Antibody Fv designs against ferrous iron transport protein A

A phenylalanine on a target loop, lying between the antibody's heavy and light chains, is the landmark of this site on ferrous iron transport protein A from Flavobacteriales. All structures and binding effects here are inferred by computation, and none is measured.

Target: MTTLLDLEIEKKAIILEVLPSPLSAKMAEMGIIEGEELSLTFKAPFGDPIAIEMNGSLLSLRKNEASLVKIQLI

Starting Fv: VH: QVQLQESGPGLVKPSETLSLTCTVSGGSISDYVWTWIRQPPGKGLEWIGYINYSGSTEYNPSLKSRVTISVDTSKSQFSLKLSSVTAADTAVYYCATIQVTHGGILSFKFVWGHGTTVTVSS VL: DIQMTQSPSSVSASVGDRVTITCRASQGIYKNVAWYQQKPGKAPKLLIYAASILQSGVPSRFSGSGSGTDFTLTISSLQPEDFATYYCQQSLEDSQTFGQGTKVEIK

Folding the sequences together gives this model.
Amino acid sequence: MTTLLDLEIEKKAIILEVLPSPLSAKMAEMGIIEGEELSLTFKAPFGDPIAIEMNGSLLSLRKNEASLVKIQLI
Amino acid sequence: QVQLQESGPGLVKPSETLSLTCTVSGGSISDYVWTWIRQPPGKGLEWIGYINYSGSTEYNPSLKSRVTISVDTSKSQFSLKLSSVTAADTAVYYCATIQVTHGGILSFKFVWGHGTTVTVSS
Amino acid sequence: DIQMTQSPSSVSASVGDRVTITCRASQGIYKNVAWYQQKPGKAPKLLIYAASILQSGVPSRFSGSGSGTDFTLTISSLQPEDFATYYCQQSLEDSQTFGQGTKVEIK
Repeated sequence: MTTLLDLEIEKKAIILEVLPSPLSAKMAEMGIIEGEELSLTFKAPFGDPIAIEMNGSLLSLRKNEASLVKIQLI
Repeated sequence: QVQLQESGPGLVKPSETLSLTCTVSGGSISDYVWTWIRQPPGKGLEWIGYINYSGSTEYNPSLKSRVTISVDTSKSQFSLKLSSVTAADTAVYYCATIQVTHGGILSFKFVWGHGTTVTVSS
Repeated sequence: DIQMTQSPSSVSASVGDRVTITCRASQGIYKNVAWYQQKPGKAPKLLIYAASILQSGVPSRFSGSGSGTDFTLTISSLQPEDFATYYCQQSLEDSQTFGQGTKVEIK
């Protein structure tokens, strides 16, 4: 299963699904939902979090949040 | 706010094991990455390694054979053990982490301990 | 391991001067660079991450630029409180590396 955690720097993807969890409702409020396009822009020091670009904005995700986001490379 | 404080012996004999503890207060130890960094006298910063929320570790390849980082969530502590020390291991040792706003606008805060000096000497 | 090489190793400058510090990565790291300031006897302080994004609370005279292998930290008008040693750090790989540092001295 390919998730946002597997996305390489500067690659783009479309969100296929956000898996149910206590975290997924908050991510949906931020616009992290099926059909949206995103790209991985950078990684913070010390290995966590990661930053994605989505609709012109930078969002930070912990790796445990990124693992909930199923993606398709584009 | 998360606060970090290093503790342990300031003097360690050669060939013994350096053992440090970082005590975490003002927050939960889970869901963060916990990092050790050192700085020999008059020299630059050297990353030692980290332990993440899943218990996975990454270590500096030059130290990997001698380093263990572990966490005790019940005590809100994480630790560093460095075996077979020599004078080259004399340094100020820092613990550090990154606090992040969960899933929000890019915002995070670096938190460093005060540092503790460890001298390796006979 | 990705090596980070800083230059110069030290610089002596007057208040008001523009100071530029460079950092070169041994391979492409996109924009995965952070810059830190460290004053004597204190822990490092994050100034810039992602090559160019200023950390909250850091004065706007600090700026960063670069992508790929070559990165720059600039202090546009040096202040007395900017006496410190500055470090770059790559954050692309889990095995983190720092540059060797640049000491900025105020004349």

Binder residues carry H: (heavy chain) or L: (light chain), and target residues have no prefix. Numbering is sequential along each chain.

At the start, both chains surround the loop bearing Pro45 and Phe46. CDR-H3 also runs along the strand from Leu58 to Ser60 and approaches the helix carrying Lys26 and Met30. Each design is made from, and compared with, the reference: the best design so far, initially the starting Fv.

1. Once L:p.Gln96Asn is made, the binder is predicted to grip the target about as tightly as the reference does. The shorter CDR-L3 amide still rests against Phe46 but loses the hydrogen bond to its backbone. That bond may be dispensable, or offset by shifts elsewhere, such as H:Tyr53 bonding to Asp48. The reference stands.

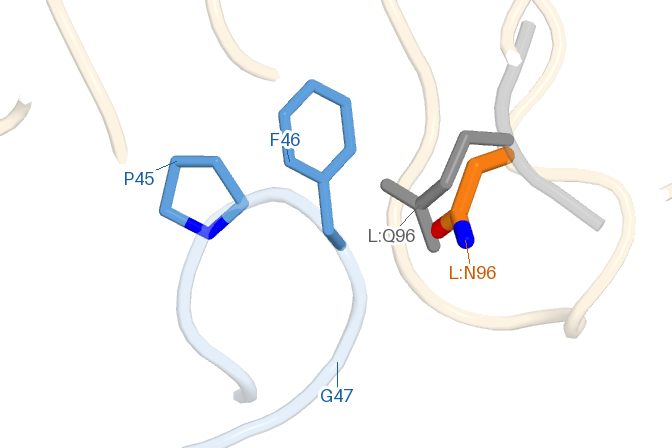
L:p.Gln96Asn beside Pro45, Phe46 and Gly47, with the old side chain gray, the new one orange and target residues blue. The close-ups each come from a single predicted structure, whose polar contacts are dashed; only those that persist from model to model count as bonds in the text.

2. Here's what L:p.Ser91Thr does to this binder: it leaves predicted affinity about unchanged. In CDR-L3, threonine keeps serine's hydrogen bond to the Lys43 backbone and its contact with Pro45. It also reaches Ala44, while H:Ile98 leaves Pro45. The extra methyl appears merely tolerated and is not carried forward.

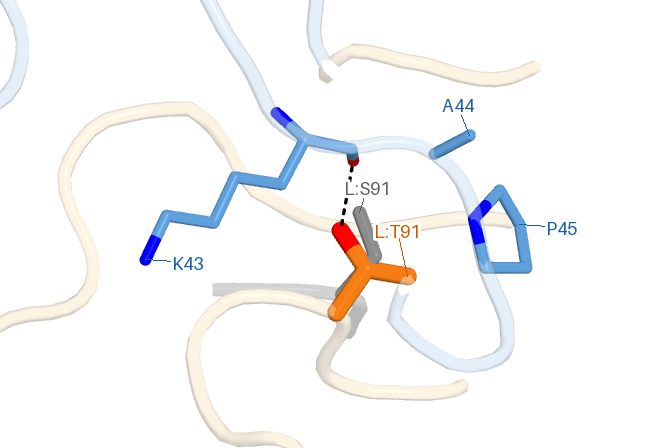
L:p.Ser91Thr with Lys43, Ala44 and Pro45.

3. When H:p.Gly103Ile/H:p.Gly104Asp is introduced, the modelled complex is tighter. These CDR-H3 glycines only graze the target. H:Ile103 now nestles against Met27, Met30, Ile32 and Leu61 and bonds through its backbone to Glu65, while H:Asp104 pairs backbone to backbone with Ser60. Covering a hydrophobic patch and stiffening the loop may both help, though neither replacement is tested alone. This becomes the reference.

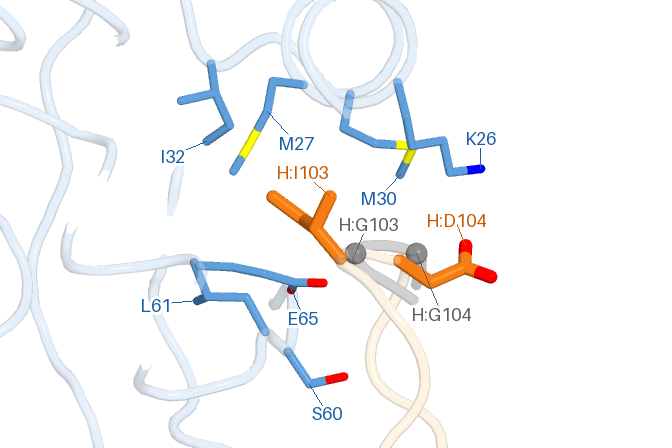
H:p.Gly103Ile/H:p.Gly104Asp among Met27, Met30, Ile32, Ser60 and Leu61.

4. With H:p.Phe110Leu made, the binder is expected to hold the target more tightly than the reference does. Near the base of CDR-H3, the reference's phenylalanine leans on Pro45. Leucine meets Phe46 instead, and framework H:Trp112 regains contact with that ring. A smaller hydrophobic side chain probably lets the target loop seat better. The replacement is carried forward.

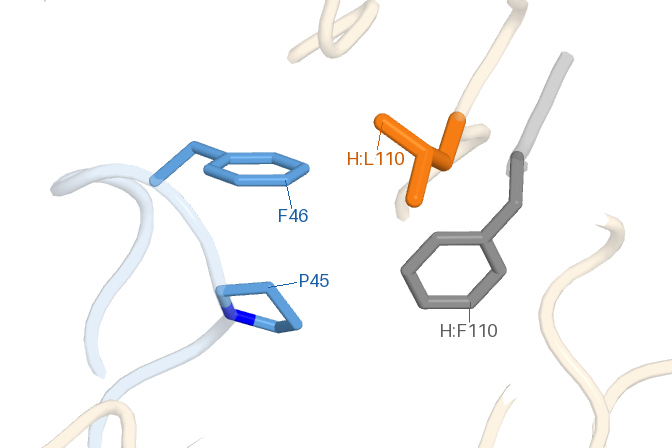
H:p.Phe110Leu next to Pro45 and Phe46.

5. Here's what H:p.Asp31Leu/H:p.Val100Thr/L:p.Tyr30Gly/L:p.Gln89Leu does: it lowers computed affinity. In CDR-H1, H:Leu31 trades a salt bridge with Arg62 for a backbone hydrogen bond, and in CDR-L1, L:Gly30 gives up tyrosine's packing against Ile9 and Glu10. H:Thr100 keeps valine's contacts, while L:Leu89 settles onto Pro45 and Phe46. The lost ring and charge may outweigh that gain. The reference is unchanged.

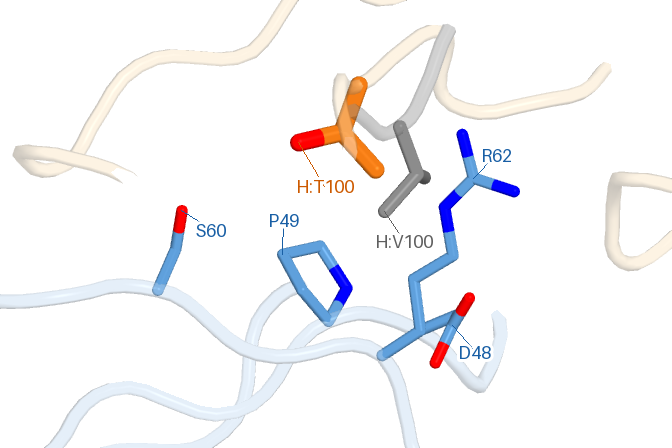
H:p.Val100Thr with Asp48, Pro49, Ser60 and Arg62.

6. When H:p.Ile98Arg/H:p.Ile103Phe/H:p.Ile105Leu/L:p.Ser91Ala is introduced, the predicted complex is weaker. In CDR-H3, H:Arg98 exchanges packing against Phe46, Asp48 and Pro49 for hydrogen bonds to the loop's backbone, plausibly at the cost of burying a charge. H:Phe103 covers more of the helix, but H:Leu105 leaves Met30 and L:Ala91 loses the bond to Lys43. None of these replacements is kept.

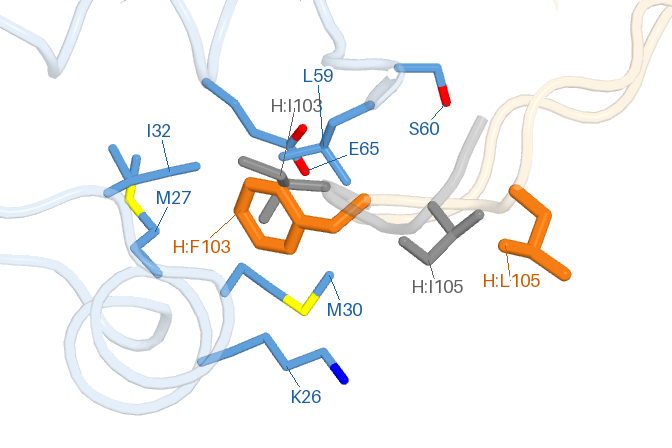
H:p.Ile103Phe/H:p.Ile105Leu near Lys26, Met27, Met30 and Ser60.

7. Once H:p.Leu106Tyr/L:p.Tyr30Glu is made, the binder is predicted to grip far more loosely than the reference. H:Tyr106 keeps its backbone pairing with Leu58 and adds contacts with Ala51 and Leu59, yet its bulk may displace CDR-H3. L:Glu30 retains Ile9 but loses Glu10, whose like charge could repel it. Either replacement could be responsible, and both are dropped.

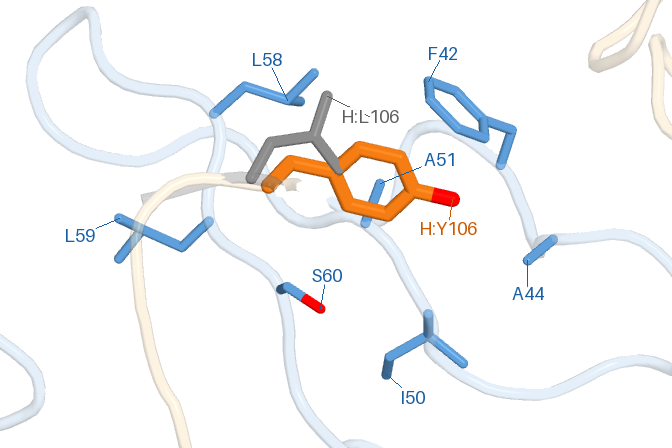
H:p.Leu106Tyr with Phe42, Ala51, Leu58, Leu59 and Ser60.

8. Here's what H:p.Ile105Trp does: it keeps modelled affinity roughly level. Isoleucine at this CDR-H3 position touches Met30, and tryptophan extends to Ser57 and Leu59 as well, while L:Gln96 loses its packing against Phe46. There seems to be room for a large ring but no net reward, so isoleucine stays.

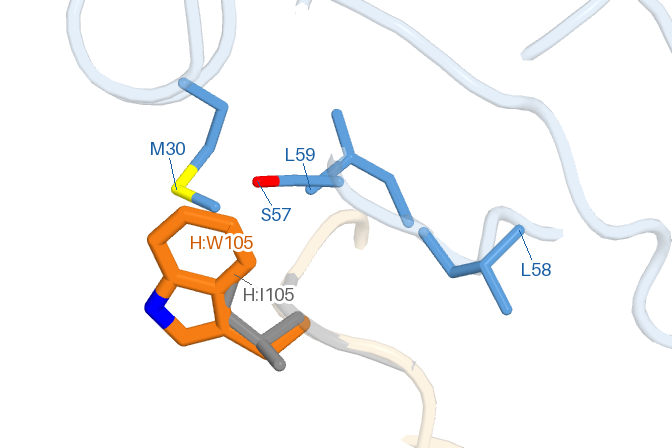
H:p.Ile105Trp beside Met30, Ser57, Leu58 and Leu59.

9. When L:p.Ser91Asn is introduced, the computed complex is weaker. Asparagine keeps the Lys43 and Pro45 contacts and adds a hydrogen bond to the Ala44 backbone. Across the interface, however, H:Tyr50 leaves Phe46 and Gly47, and H:Phe108 leaves Pro49. The longer amide may nudge the target loop in a way that serine and threonine do not. Serine is retained.

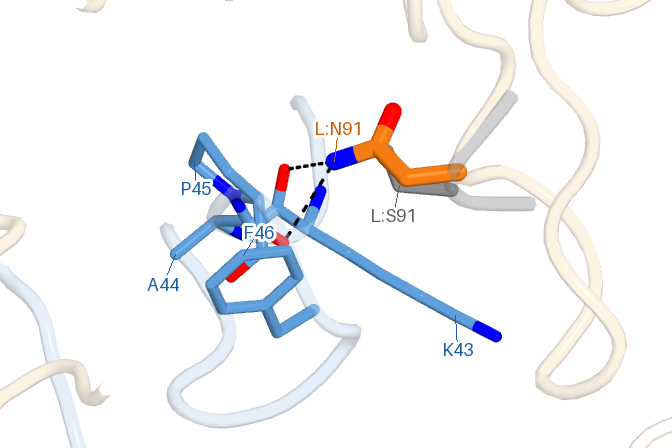
L:p.Ser91Asn with Lys43, Ala44, Pro45 and Phe46.

10. Once H:p.Tyr53Leu/H:p.Ile98Arg/H:p.Leu110Ile/L:p.Asn32Ser is made, the expected grip is much looser than the reference's. In CDR-H2, H:Leu53 touches Arg62 but forfeits tyrosine's hydrogen bonds to Asp48 and the Lys63 backbone. H:Arg98 again substitutes polar bonds for packing. L:Ser32 keeps the Lys43 bond but loses Phe42, while H:Ile110 stays on Phe46. Several costs probably add up, and the design is set aside.

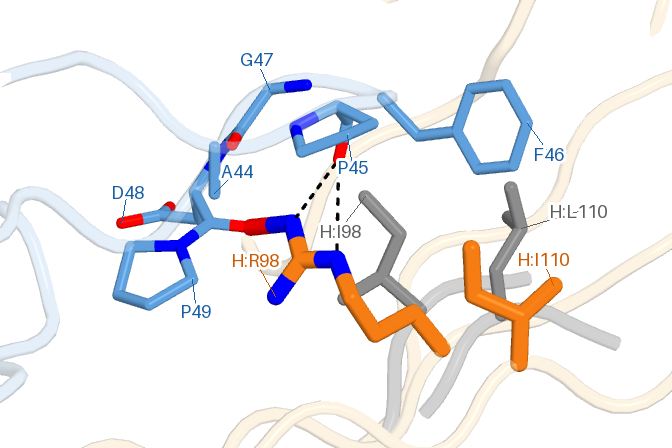
H:p.Ile98Arg/H:p.Leu110Ile along the target loop from Ala44 to Pro49.

11. Here's what H:p.Asp31Glu/H:p.Tyr50Trp/L:p.Asn32His/L:p.Asp94Tyr does: it sharply lowers predicted affinity. In the reference, H:Asp31 and L:Asp94 form salt bridges with Arg62 and Lys63 respectively, H:Tyr50 lies against Phe46 and Gly47, and L:Asn32 engages Phe42 and Lys43. The variant cannot be placed reliably on the target, so its contacts are unknown. Every new side chain is larger, but crowding is only a guess. The reference stands.

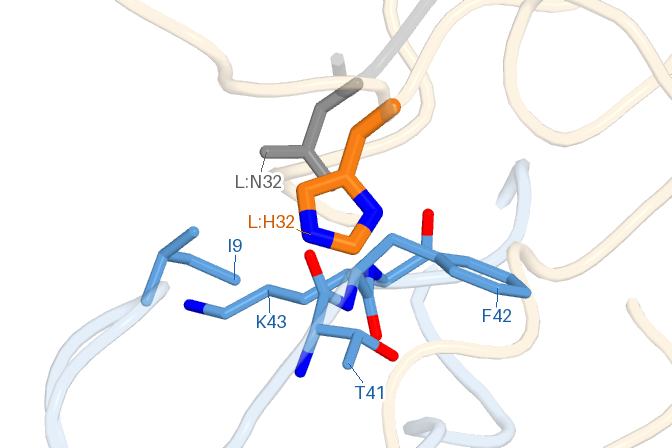
L:p.Asn32His laid onto the reference's pose, near Ile9, Thr41, Phe42 and Lys43.

12. When H:p.Val100Ser/H:p.Asp104Thr/H:p.Leu106Val/L:p.Gln96Leu is introduced, the modelled complex is tighter. H:Thr104 adds hydrogen bonding to Ser60, H:Val106 keeps leucine's contacts and gains Leu59, and H:Ile103 now reaches Leu23 and Lys26. H:Ser100 sheds its packing but keeps its backbone bond to Arg62, while L:Leu96 meets Phe46 without a hydrogen bond. A closer fit along the strand and a less polar setting for Phe46 are plausible causes, though they cannot be separated. This becomes the reference.

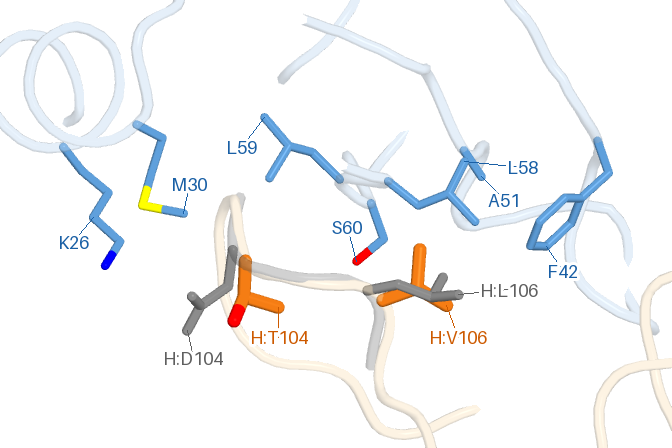
H:p.Asp104Thr/H:p.Leu106Val with Met30, Phe42, Leu58, Leu59 and Ser60.

13. Once H:p.Ile98Leu/H:p.Val106Ile/H:p.Leu110Ala/L:p.Ser91Thr is made, the binder is predicted to hold the target far more loosely. H:Ala110 loses leucine's contacts with Pro45 and Phe46, probably leaving a cavity. L:Thr91 keeps only its Lys43 bond, H:Leu98 shifts from Ala44 to Pro45, and H:Ile106 adds Ala51. The cavity is a likely contributor, but it is not tested alone. Nothing is carried forward.

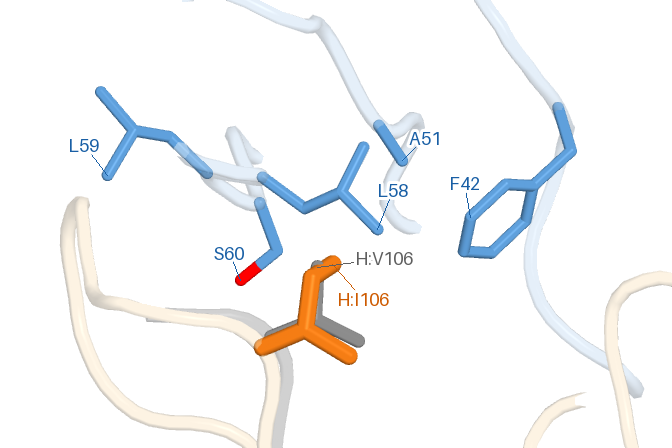
H:p.Val106Ile among Phe42, Ala51, Leu58, Leu59 and Ser60.

14. Here's what H:p.Ile98Gln/L:p.Gln55Glu does: it reduces expected affinity. H:Gln98 keeps isoleucine's contacts with Ala44 and Phe46 and adds bonds to the Phe46 and Asp48 backbone. As with arginine, these may not repay stripping water from a polar group. Neither L:Gln55 nor L:Glu55, in CDR-L2, contacts the target consistently, although the new charge could act indirectly. Both replacements are dropped.

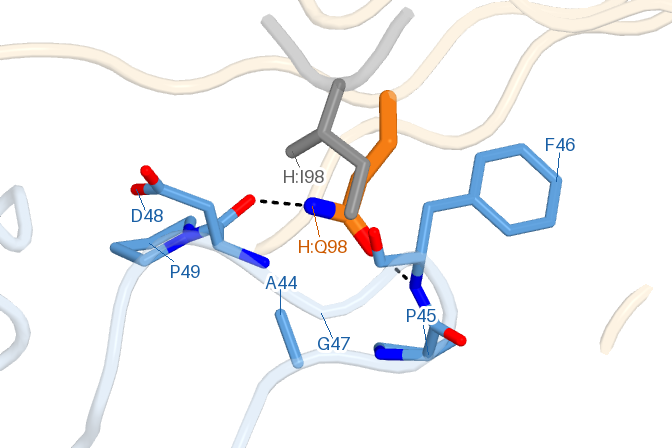
H:p.Ile98Gln beside Ala44, Phe46 and Asp48.

15. When L:p.Leu92Tyr is introduced, the complex is predicted to be about as tight as before. This CDR-L3 residue bonds to Lys43 through its backbone, which either side chain allows. The ring adds contact with Ile9, apparently to little effect, so leucine stays.

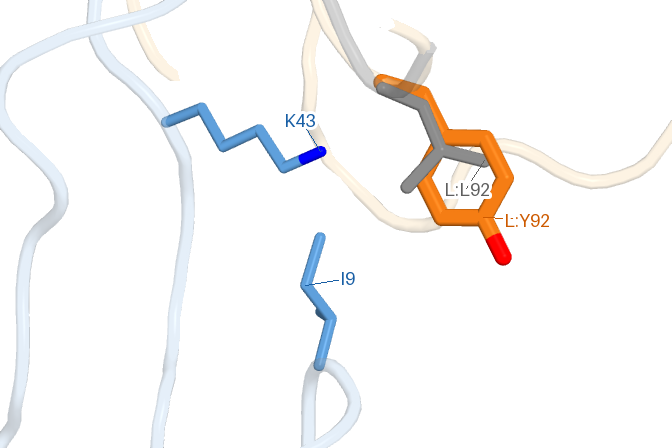
L:p.Leu92Tyr with Ile9 and Lys43.

16. Once H:p.Thr101Asn/H:p.Ile105Val/L:p.Tyr30Asn/L:p.Tyr49Ser is made, the computed grip is looser than the reference's. Both heavy-chain positions only skim the target, before and after. L:Asn30 keeps Ile9 and Glu10 and adds a hydrogen bond to the latter. Framework L:Ser49 retains Pro45 but loses Phe42, making that missing aromatic contact a plausible cause. The reference is unchanged.

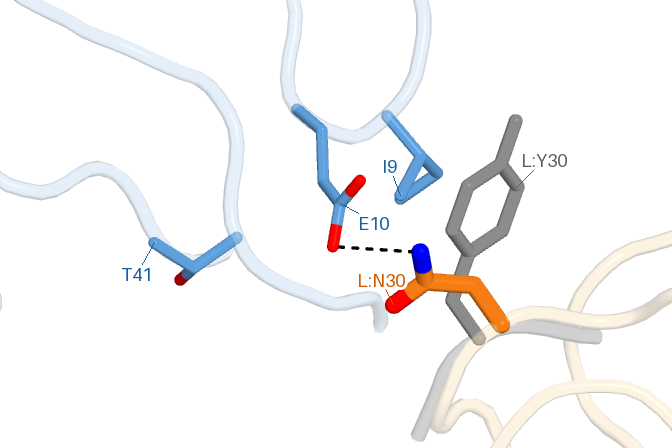
L:p.Tyr30Asn near Ile9, Glu10 and Thr41.

17. Here's what H:p.Tyr32Phe does to this binder: it lowers predicted affinity. With or without its hydroxyl, this CDR-H1 ring only brushes Arg62, so the contacts do not explain the result. Tyrosine stays.

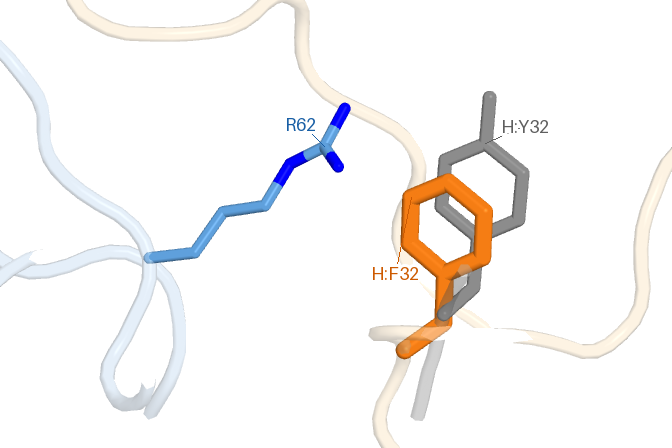
H:p.Tyr32Phe beside Arg62.

18. When H:p.Asp31Glu/H:p.Ile103Met is introduced, the modelled complex is weaker. H:Glu31 keeps the backbone bond to Arg62. H:Met103 gains backbone pairing with Ser60 but loses Met30, and neighbouring H:His102 leaves Leu23. Branched isoleucine may fit the helix better than flexible methionine does, although the glutamate could also contribute. The reference stands.

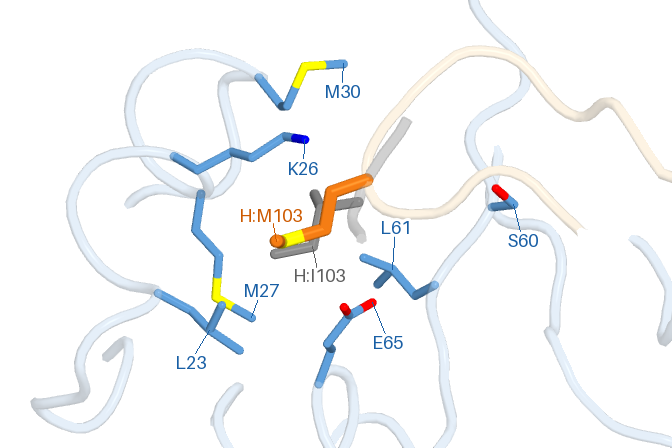
H:p.Ile103Met among Leu23, Lys26, Met27, Met30 and Ser60.

The best overall is design 12, predicted to bind far more tightly than the starting Fv, with a confidently modelled interface. It accumulates H:p.Val100Ser/H:p.Gly103Ile/H:p.Gly104Thr/H:p.Leu106Val/H:p.Phe110Leu/L:p.Gln96Leu.

Final Fv: VH: QVQLQESGPGLVKPSETLSLTCTVSGGSISDYVWTWIRQPPGKGLEWIGYINYSGSTEYNPSLKSRVTISVDTSKSQFSLKLSSVTAADTAVYYCATIQSTHITIVSFKLVWGHGTTVTVSS VL: DIQMTQSPSSVSASVGDRVTITCRASQGIYKNVAWYQQKPGKAPKLLIYAASILQSGVPSRFSGSGSGTDFTLTISSLQPEDFATYYCQQSLEDSLTFGQGTKVEIK

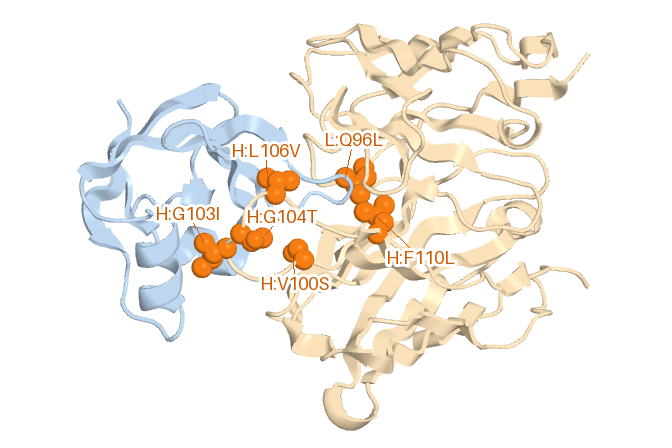
The whole final complex, with the target pale blue, the binder pale orange and side chains that differ from the start as orange spheres.

The predictions favor a fitted hydrophobic pocket for Pro45 and Phe46, lined by H:Ile37, H:Ile98, H:Leu110, H:Trp112 and L:Leu96. Leucine at H:110 has the clearest support, since it improves predicted binding on its own. They also favor a CDR-H3 that lays branched H:Ile103 against Met27 and Met30 and pairs its backbone with Ser60 and Leu58 through compact H:Thr104 and H:Val106.

Around this core, the favored design keeps aromatic L:Tyr49 on Phe42, L:Tyr30 on Ile9 and Glu10, and a small hydroxyl at L:91 for the Lys43 backbone. The target's charges have polar partners: H:Tyr53 for Asp48, H:His102 for Glu65 and L:Asp94 for Lys63.

Single replacements argue against asparagine at L:91 and phenylalanine at H:32. Combined replacements argue, less certainly, against polar or charged residues at H:98, alanine at H:110, a bulky ring at H:106 and removal of the interface tyrosines. Larger rings at H:105 and L:92 bring no predicted gain, and extra contacts or hydrogen bonds are not in themselves a sign of tighter predicted binding.